# Mutational analysis of a nanobody against a GyrI-like domain

A tryptophan on a helix near the N-terminus marks one side of the site examined on the target, a bacterial GyrI-like small molecule binding domain-containing protein. The binder was a nanobody of 118 residues. All structures and binding effects were computed, and none was measured.

Target sequence: MGCDVWSVLTSVKEALYEPIGMWMPKKLMPENTSLYVQGVELPMDYDKEIPEGYEIITLEPCTMMIFQGEPYDDDNFMSEISEIFNHIEQFNPEIYGYQWAPEVAPRFQLAPMGYRGYIEARPVTKC

Starting nanobody: QVQLVESGGGLVRPGGSLRLSCAASGSDFILNVMGWYRQAPGKQRELVARINIAGGTYYADSVKGRFTISRDNAKNAVYLQMNSLKPEDTAVYYCNAVLLGESPTEYWGQGTQVTVSS

In silico complex, binder last:
Amino acid sequence: MGCDVWSVLTSVKEALYEPIGMWMPKKLMPENTSLYVQGVELPMDYDKEIPEGYEIITLEPCTMMIFQGEPYDDDNFMSEISEIFNHIEQFNPEIYGYQWAPEVAPRFQLAPMGYRGYIEARPVTKC
Amino acid sequence: QVQLVESGGGLVRPGGSLRLSCAASGSDFILNVMGWYRQAPGKQRELVARINIAGGTYYADSVKGRFTISRDNAKNAVYLQMNSLKPEDTAVYYCNAVLLGESPTEYWGQGTQVTVSS
Repeated sequence: MGCDVWSVLTSVKEALYEPIGMWMPKKLMPENTSLYVQGVELPMDYDKEIPEGYEIITLEPCTMMIFQGEPYDDDNFMSEISEIFNHIEQFNPEIYGYQWAPEVAPRFQLAPMGYRGYIEARPVTKC
Repeated sequence: QVQLVESGGGLVRPGGSLRLSCAASGSDFILNVMGWYRQAPGKQRELVARINIAGGTYYADSVKGRFTISRDNAKNAVYLQMNSLKPEDTAVYYCNAVLLGESPTEYWGQGTQVTVSS
């Protein structure tokens, strides 16, 4: 296999969105492995050959709560990312009638860009 | 353990070009953000250029149009093509990378000297 991982991911024209980072539910991962993976979202009817070293995982329908930080100067990257991470960790979804459901679907993160802020999605279910 | 190693620095005359390279080792994941900073003697370190995992780029105003950042995700490598170099570009150039993982972790290279002089 002579391709870089991200070049492969960005070349998938059937991808529904840009390449993303994910923290997977434990049940979807081999025991004693990192839960963090990188990949793309595909249509349910995707039928193309899977490159060596890649795997397709099918996820059940899930509601996601999306967080977006404010645009920031790239000189302030580390402090801005840390602040939004802390904000999300302190957020209580019950004020909107939801609860965190980390076992249902991955946490998703988009590539950080100063001009759009940091974007992350986390799974929730209704109370 | 992630390590960043820069190369490609050197002495060049004004108007010349150099290409800096930085390779990461020790990471099982593609680094989410990679970039270049520089520090001239007696000055603060400043961001020169940055590229995220999706290919989005940023450049300092002082280098825009002259420098081009690119990356090779398979190698976890980042490159800085520096054209039309000026004496004020003289500095130690540092590779920088961030893995967002469970919490953000920042990595720095040792630096490579770029000197632009007649």

Residues are numbered sequentially along each chain, without an antibody numbering scheme. Every mutation was made in the binder, on the running best design.

Step 1. N52T and Y58D altered CDR2, where N52 hydrogen-bonded to the backbone of target P112 and Y58 lay against target D74. This binder was predicted to bind more weakly than the starting design. It could not be placed reliably. An aspartate near target D74 may have been repelled, although the two mutations were not separated.

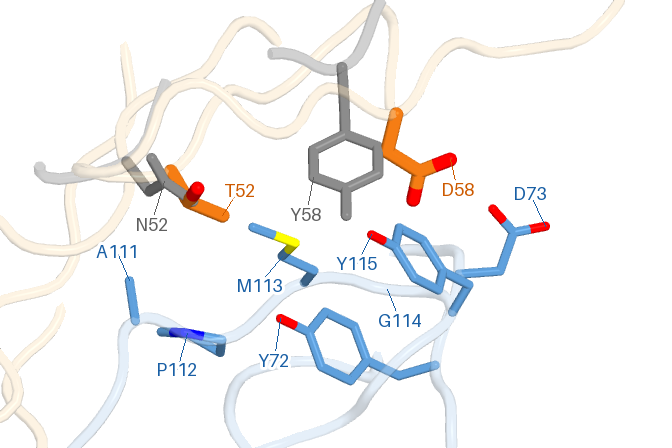
N52T and Y58D near target D73, P112 and M113, with old side chains in gray, new ones in orange and target residues in blue. Each close-up shows one of several predicted models, with close polar atoms joined by dashes; the discussion ignores those that don't recur across predictions.

Step 2. Y58R replaced the same tyrosine, and G101W replaced a CDR3 glycine that grazed target W23. The predicted outcome was a loss of affinity. No dependable binding mode emerged. The arginine's complementary charge was evidently not enough, and tryptophan may have crowded or stiffened the loop.

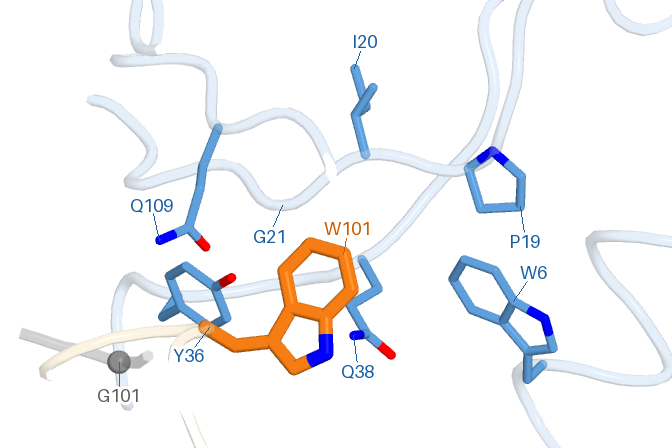
G101W with target residues including W6, Y36, Q38 and Q109.

Step 3. I53V shortened a CDR2 residue that contacted target W6 and A111 and made a backbone hydrogen bond to W6. E106D shortened a CDR3 residue resting on target M78. The computed result was a loss. The pose was uncertain, but either truncation could have reduced nonpolar contact.

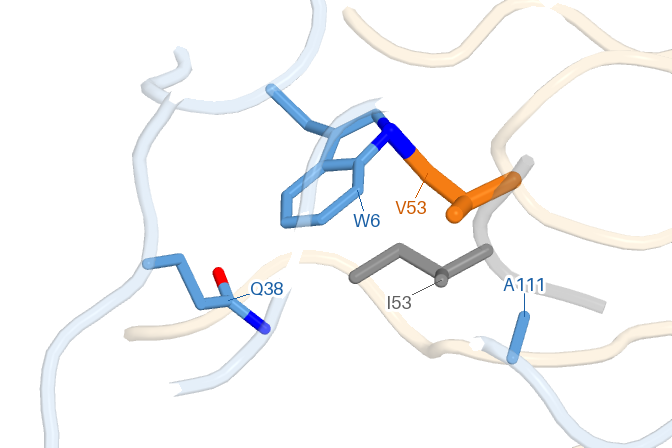
I53V with target W6, Q38 and A111.

Step 4. G56L filled a CDR2 position with no steady contact, while Y58H replaced the ring beside target D74. The modelled complex was about as tight as that of the running best, and neither mutation was kept. L56 reached target M113, and H58 still met D74, suggesting that another flat ring could serve there.

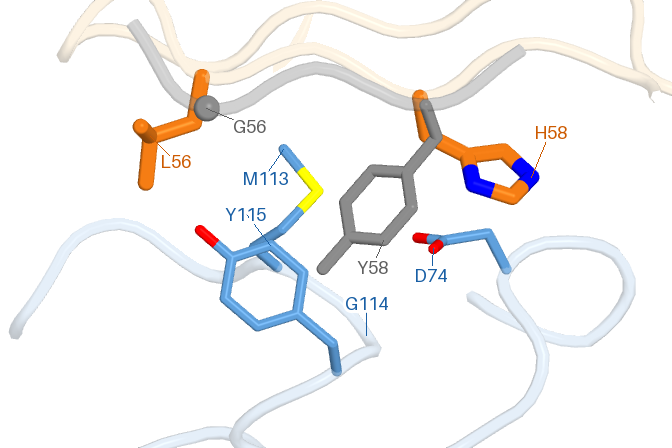
G56L and Y58H with target D74, M113 and Y115.

Step 5. R50S removed a CDR2 arginine that covered target F77 and hydrogen-bonded to the backbone of D74. It was paired with E106D, at the contact with target M78. This binder was predicted to bind more weakly. Its placement was unreliable. Serine was probably too short to cover F77, but E106D had also been part of the loss in step 3.

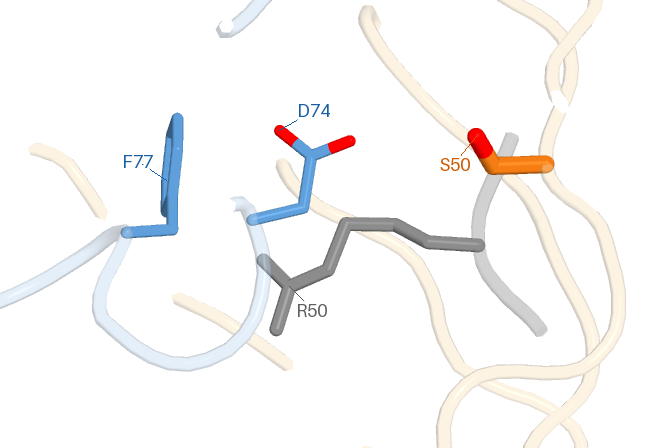
R50S with target D74 and F77.

Step 6. R50V replaced that arginine again. A54M enlarged a CDR2 residue that brushed target W6, A111 and M113, and L100Y changed a CDR3 leucine lying against target Q109 and P112. The prediction was a loss of affinity. With three mutations and no trustworthy pose, the cause remained unresolved.

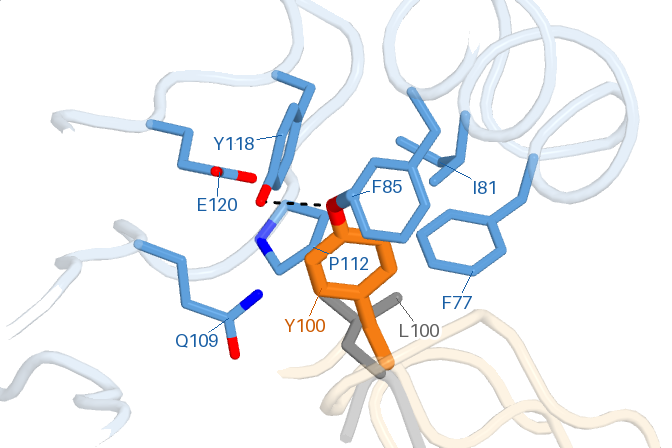
L100Y with target F85, Q109, P112 and Y118.

Step 7. V33M lengthened a CDR1 residue touching target F77 and P112. The computed outcome was a wash, and the mutation was dropped. M33 retained F77 while binder N32 took over the contact with P112, so the packing appeared merely to have been redistributed.

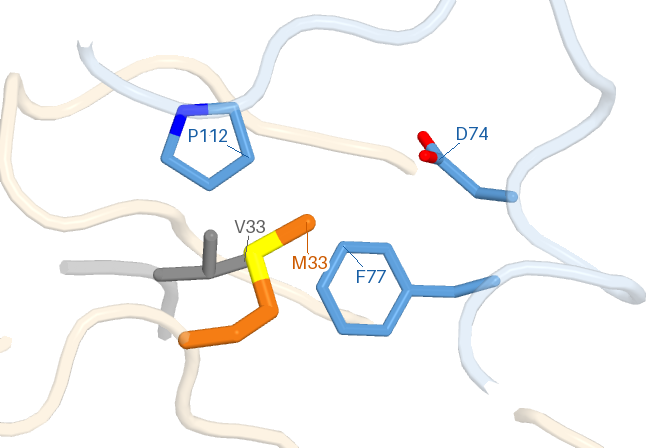
V33M with target D74, F77 and P112.

Step 8. I30F changed a CDR1 residue set against target V5 and W6, and E102D shortened a CDR3 residue that skimmed target W23 and F85. The complex was predicted to be tighter, and both mutations entered the running best. F30 lay against target Q38 and hydrogen-bonded to it through its backbone. D102 met target W23 and formed a salt bridge with R107, while binder L100 gained a backbone hydrogen bond to target Q109. Either mutation may have seated the loops better on the target's strands.

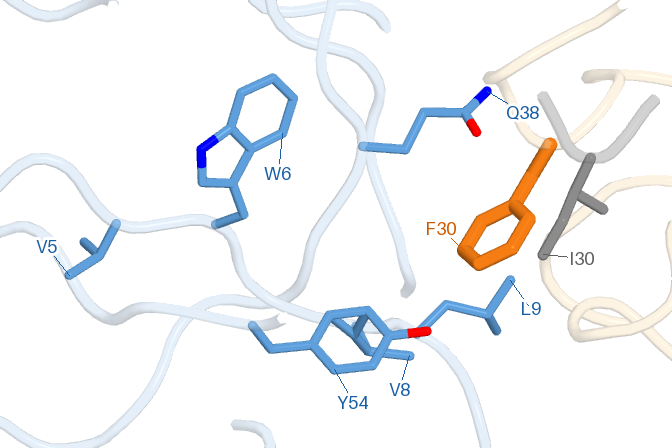
I30F with target V5, W6 and Q38.

Step 9. E106F substituted an aromatic ring for the glutamate on target M78. This binder was predicted to bind more strongly and became the running best. F106 contacted both M78 and I81 of the target helix, and binder framework Y37 also reached M78. Nonpolar surface probably suited this patch better than a carboxylate did. The gain came despite the loss of the salt bridge from binder D102.

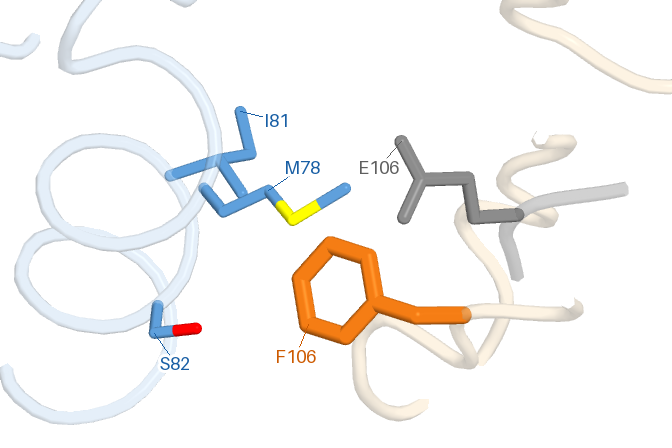
E106F with target M78, I81 and S82.

Step 10. F30L changed the ring now touching target V5 and Q38. L100Q changed a leucine that sat among target I81, F85 and Y118, with backbone hydrogen bonds to W23 and Q109. The predicted outcome was a large loss of affinity. No credible pose was found. A polar amide in that hydrophobic cluster was a plausible cause, although the smaller residue at position 30 may have contributed.

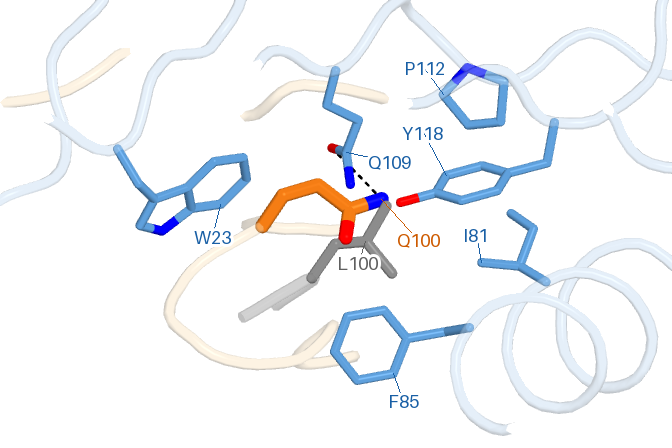
L100Q with target W23, I81, F85, Q109 and Y118.

Step 11. A54G removed a methyl group resting on target W6. The computed result was essentially unchanged, and alanine was retained. G54 made only marginal contact with W6, suggesting that the methyl group had added little.

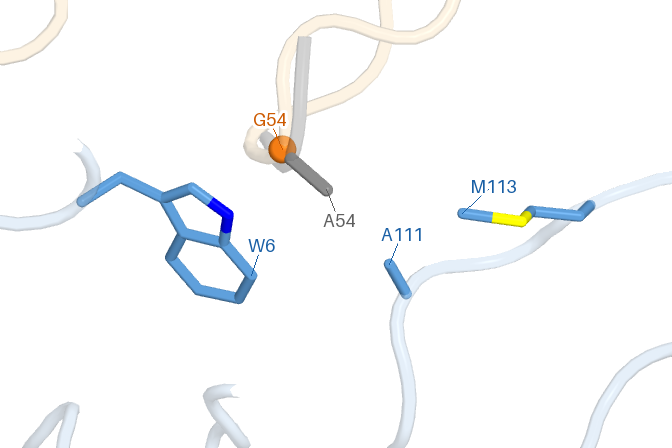
A54G with target W6, A111 and M113.

Step 12. R50Y replaced the arginine, which now formed a salt bridge with target D74 alongside its backbone hydrogen bond and F77 contact. The modelled complex was about as tight as before, and the mutation was not adopted. Y50 hydrogen-bonded to D74 and lay against both D74 and F77. A positive charge therefore seemed dispensable when the replacement still covered this surface.

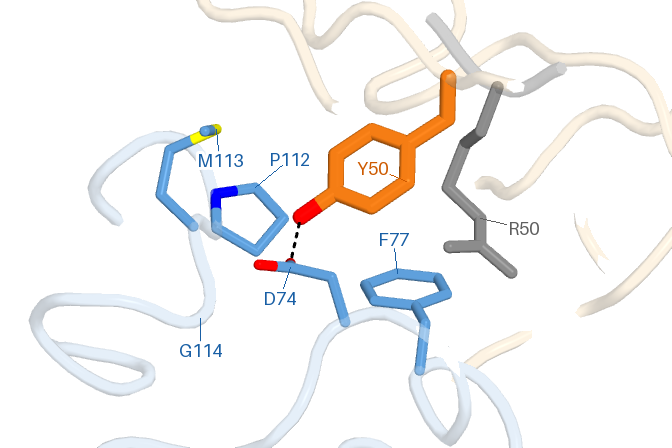
R50Y with target D74, F77 and P112.

Step 13. N52T replaced the asparagine bonded to the backbone of target P112, and F106E returned glutamate to the contact with target M78 and I81. This binder was predicted to bind more weakly. T52 touched P112 without the hydrogen bond, E106 no longer reached I81, and binder Y37 and W108 both left M78. Reversing step 9 could have accounted for the loss, leaving the effect of N52T unclear.

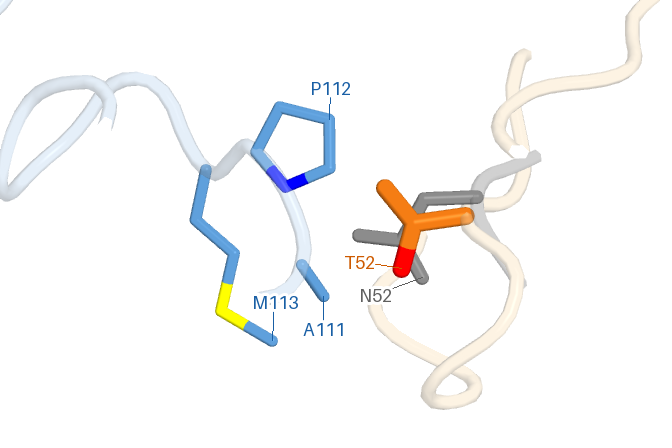
N52T with target A111, P112 and M113.

Step 14. N52D was combined with F106E, altering the same contacts with target P112, M78 and I81. The prediction was a loss of affinity. D52 touched target A111 and P112 but, lacking an amide donor, made no hydrogen bond. Packing around target M78 thinned again, and the return of the salt bridge between binder D102 and target R107 did not compensate. The shared F106E mutation was the simplest explanation for both losses.

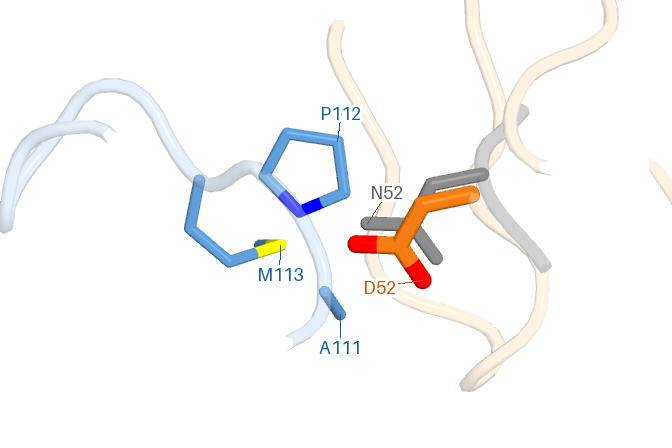
N52D with target A111, P112 and M113.

Step 15. L31P and N32M altered CDR1, where L31 had no steady contact and N32 only grazed target Y36 and Q109. The computed outcome was a gain, and both were carried forward. M32 settled against target Q109 and P112, while P31 still made no consistent contact. The longer nonpolar side chain may have filled a gap, and proline may have restrained the loop.

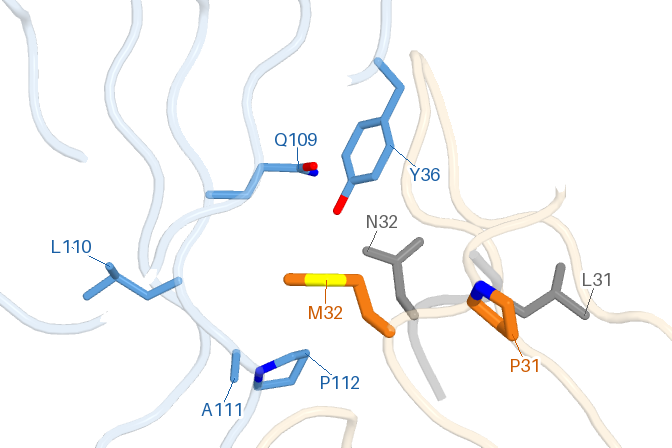
L31P and N32M with target Y36, Q109 and P112.

Step 16. F30W enlarged a ring that lay on target Y36 in the running best. R50L replaced the arginine engaging target D74 and F77, and P104V changed a CDR3 residue against target I81 and F85. The complex was predicted to be tighter, and all three were kept. W30 contacted target V5 and Q38, with a backbone hydrogen bond to Q38. L50 retained F77, and V104 retained I81 and F85. Better shape fit may have outweighed the lost polar bonds from binder positions 50, 52 and 73, but no single mutation could be credited.

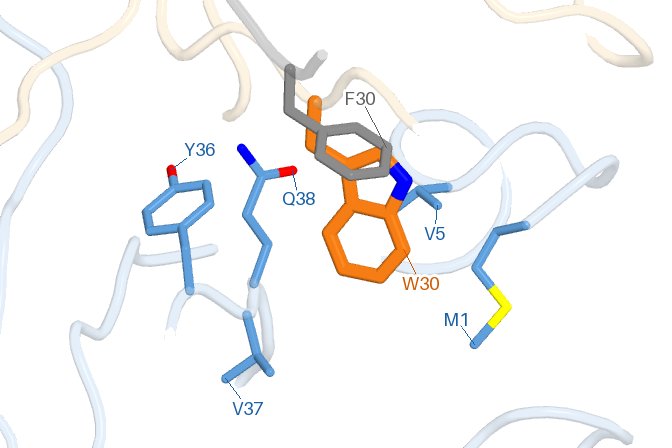
F30W with target V5, Y36 and Q38.

Step 17. Y58F removed the hydroxyl from a ring that contacted target D74 and D75 and hydrogen-bonded to D75. F106L replaced the ring on target M78 and I81. This binder was predicted to bind far more weakly. F58 stayed in place without the hydrogen bond, and L106 no longer reached I81. Binder L47 also lost target D75, and binder W108 lost target M78. Both mutations plausibly contributed.

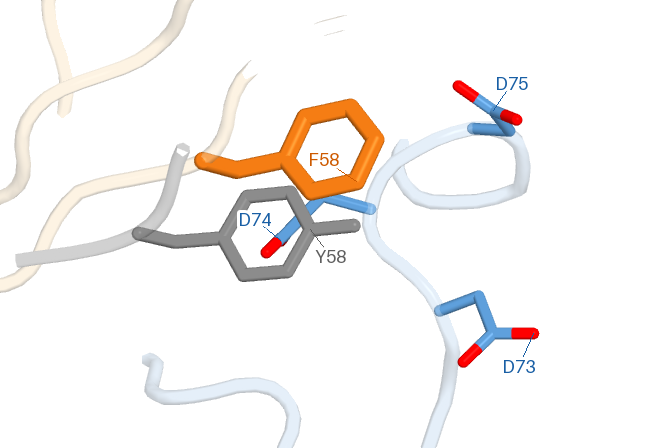
Y58F with target D73, D74 and D75.

The best design was that of step 16, carrying I30W, L31P, N32M, R50L, E102D, P104V and E106F. It had a confidently modelled interface and was predicted to bind far more strongly than the start.

Final nanobody: QVQLVESGGGLVRPGGSLRLSCAASGSDFWPMVMGWYRQAPGKQRELVALINIAGGTYYADSVKGRFTISRDNAKNAVYLQMNSLKPEDTAVYYCNAVLLGDSVTFYWGQGTQVTVSS

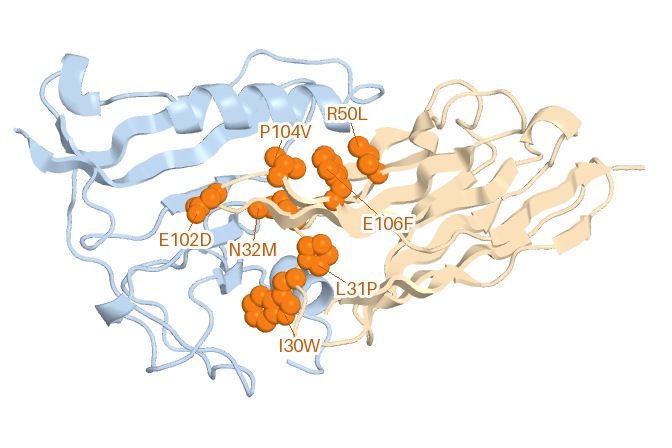
The final complex, with the target in pale blue, the binder in pale orange and side chains that differ from the start as orange spheres.

Overall, the predictions favored nonpolar coverage of the target helix bearing F77, M78, I81 and F85. The clearest preference was for phenylalanine at binder position 106, flanked at the interface by Y37, V104 and W108. Binder L100 joined this hydrophobic surface to backbone hydrogen bonds with target W23 and Q109. Evidence from combined mutations also favored a large aromatic residue at binder position 30 near target V5 and Q38, and methionine at 32 against target P112. The best design kept binder I53 against target W6 and a hydrogen-bonding ring at 58 beside target D74 and D75. At binder position 50, arginine, tyrosine and leucine all covered target F77, and charge appeared optional.

The predictions argued against acidic or smaller residues at binder position 106. Less certainly, they disfavored serine or valine at 50, charged residues at 58, glutamine or tyrosine at 100, and tryptophan at 101. Salt bridges appeared less dependable than close nonpolar packing on this target.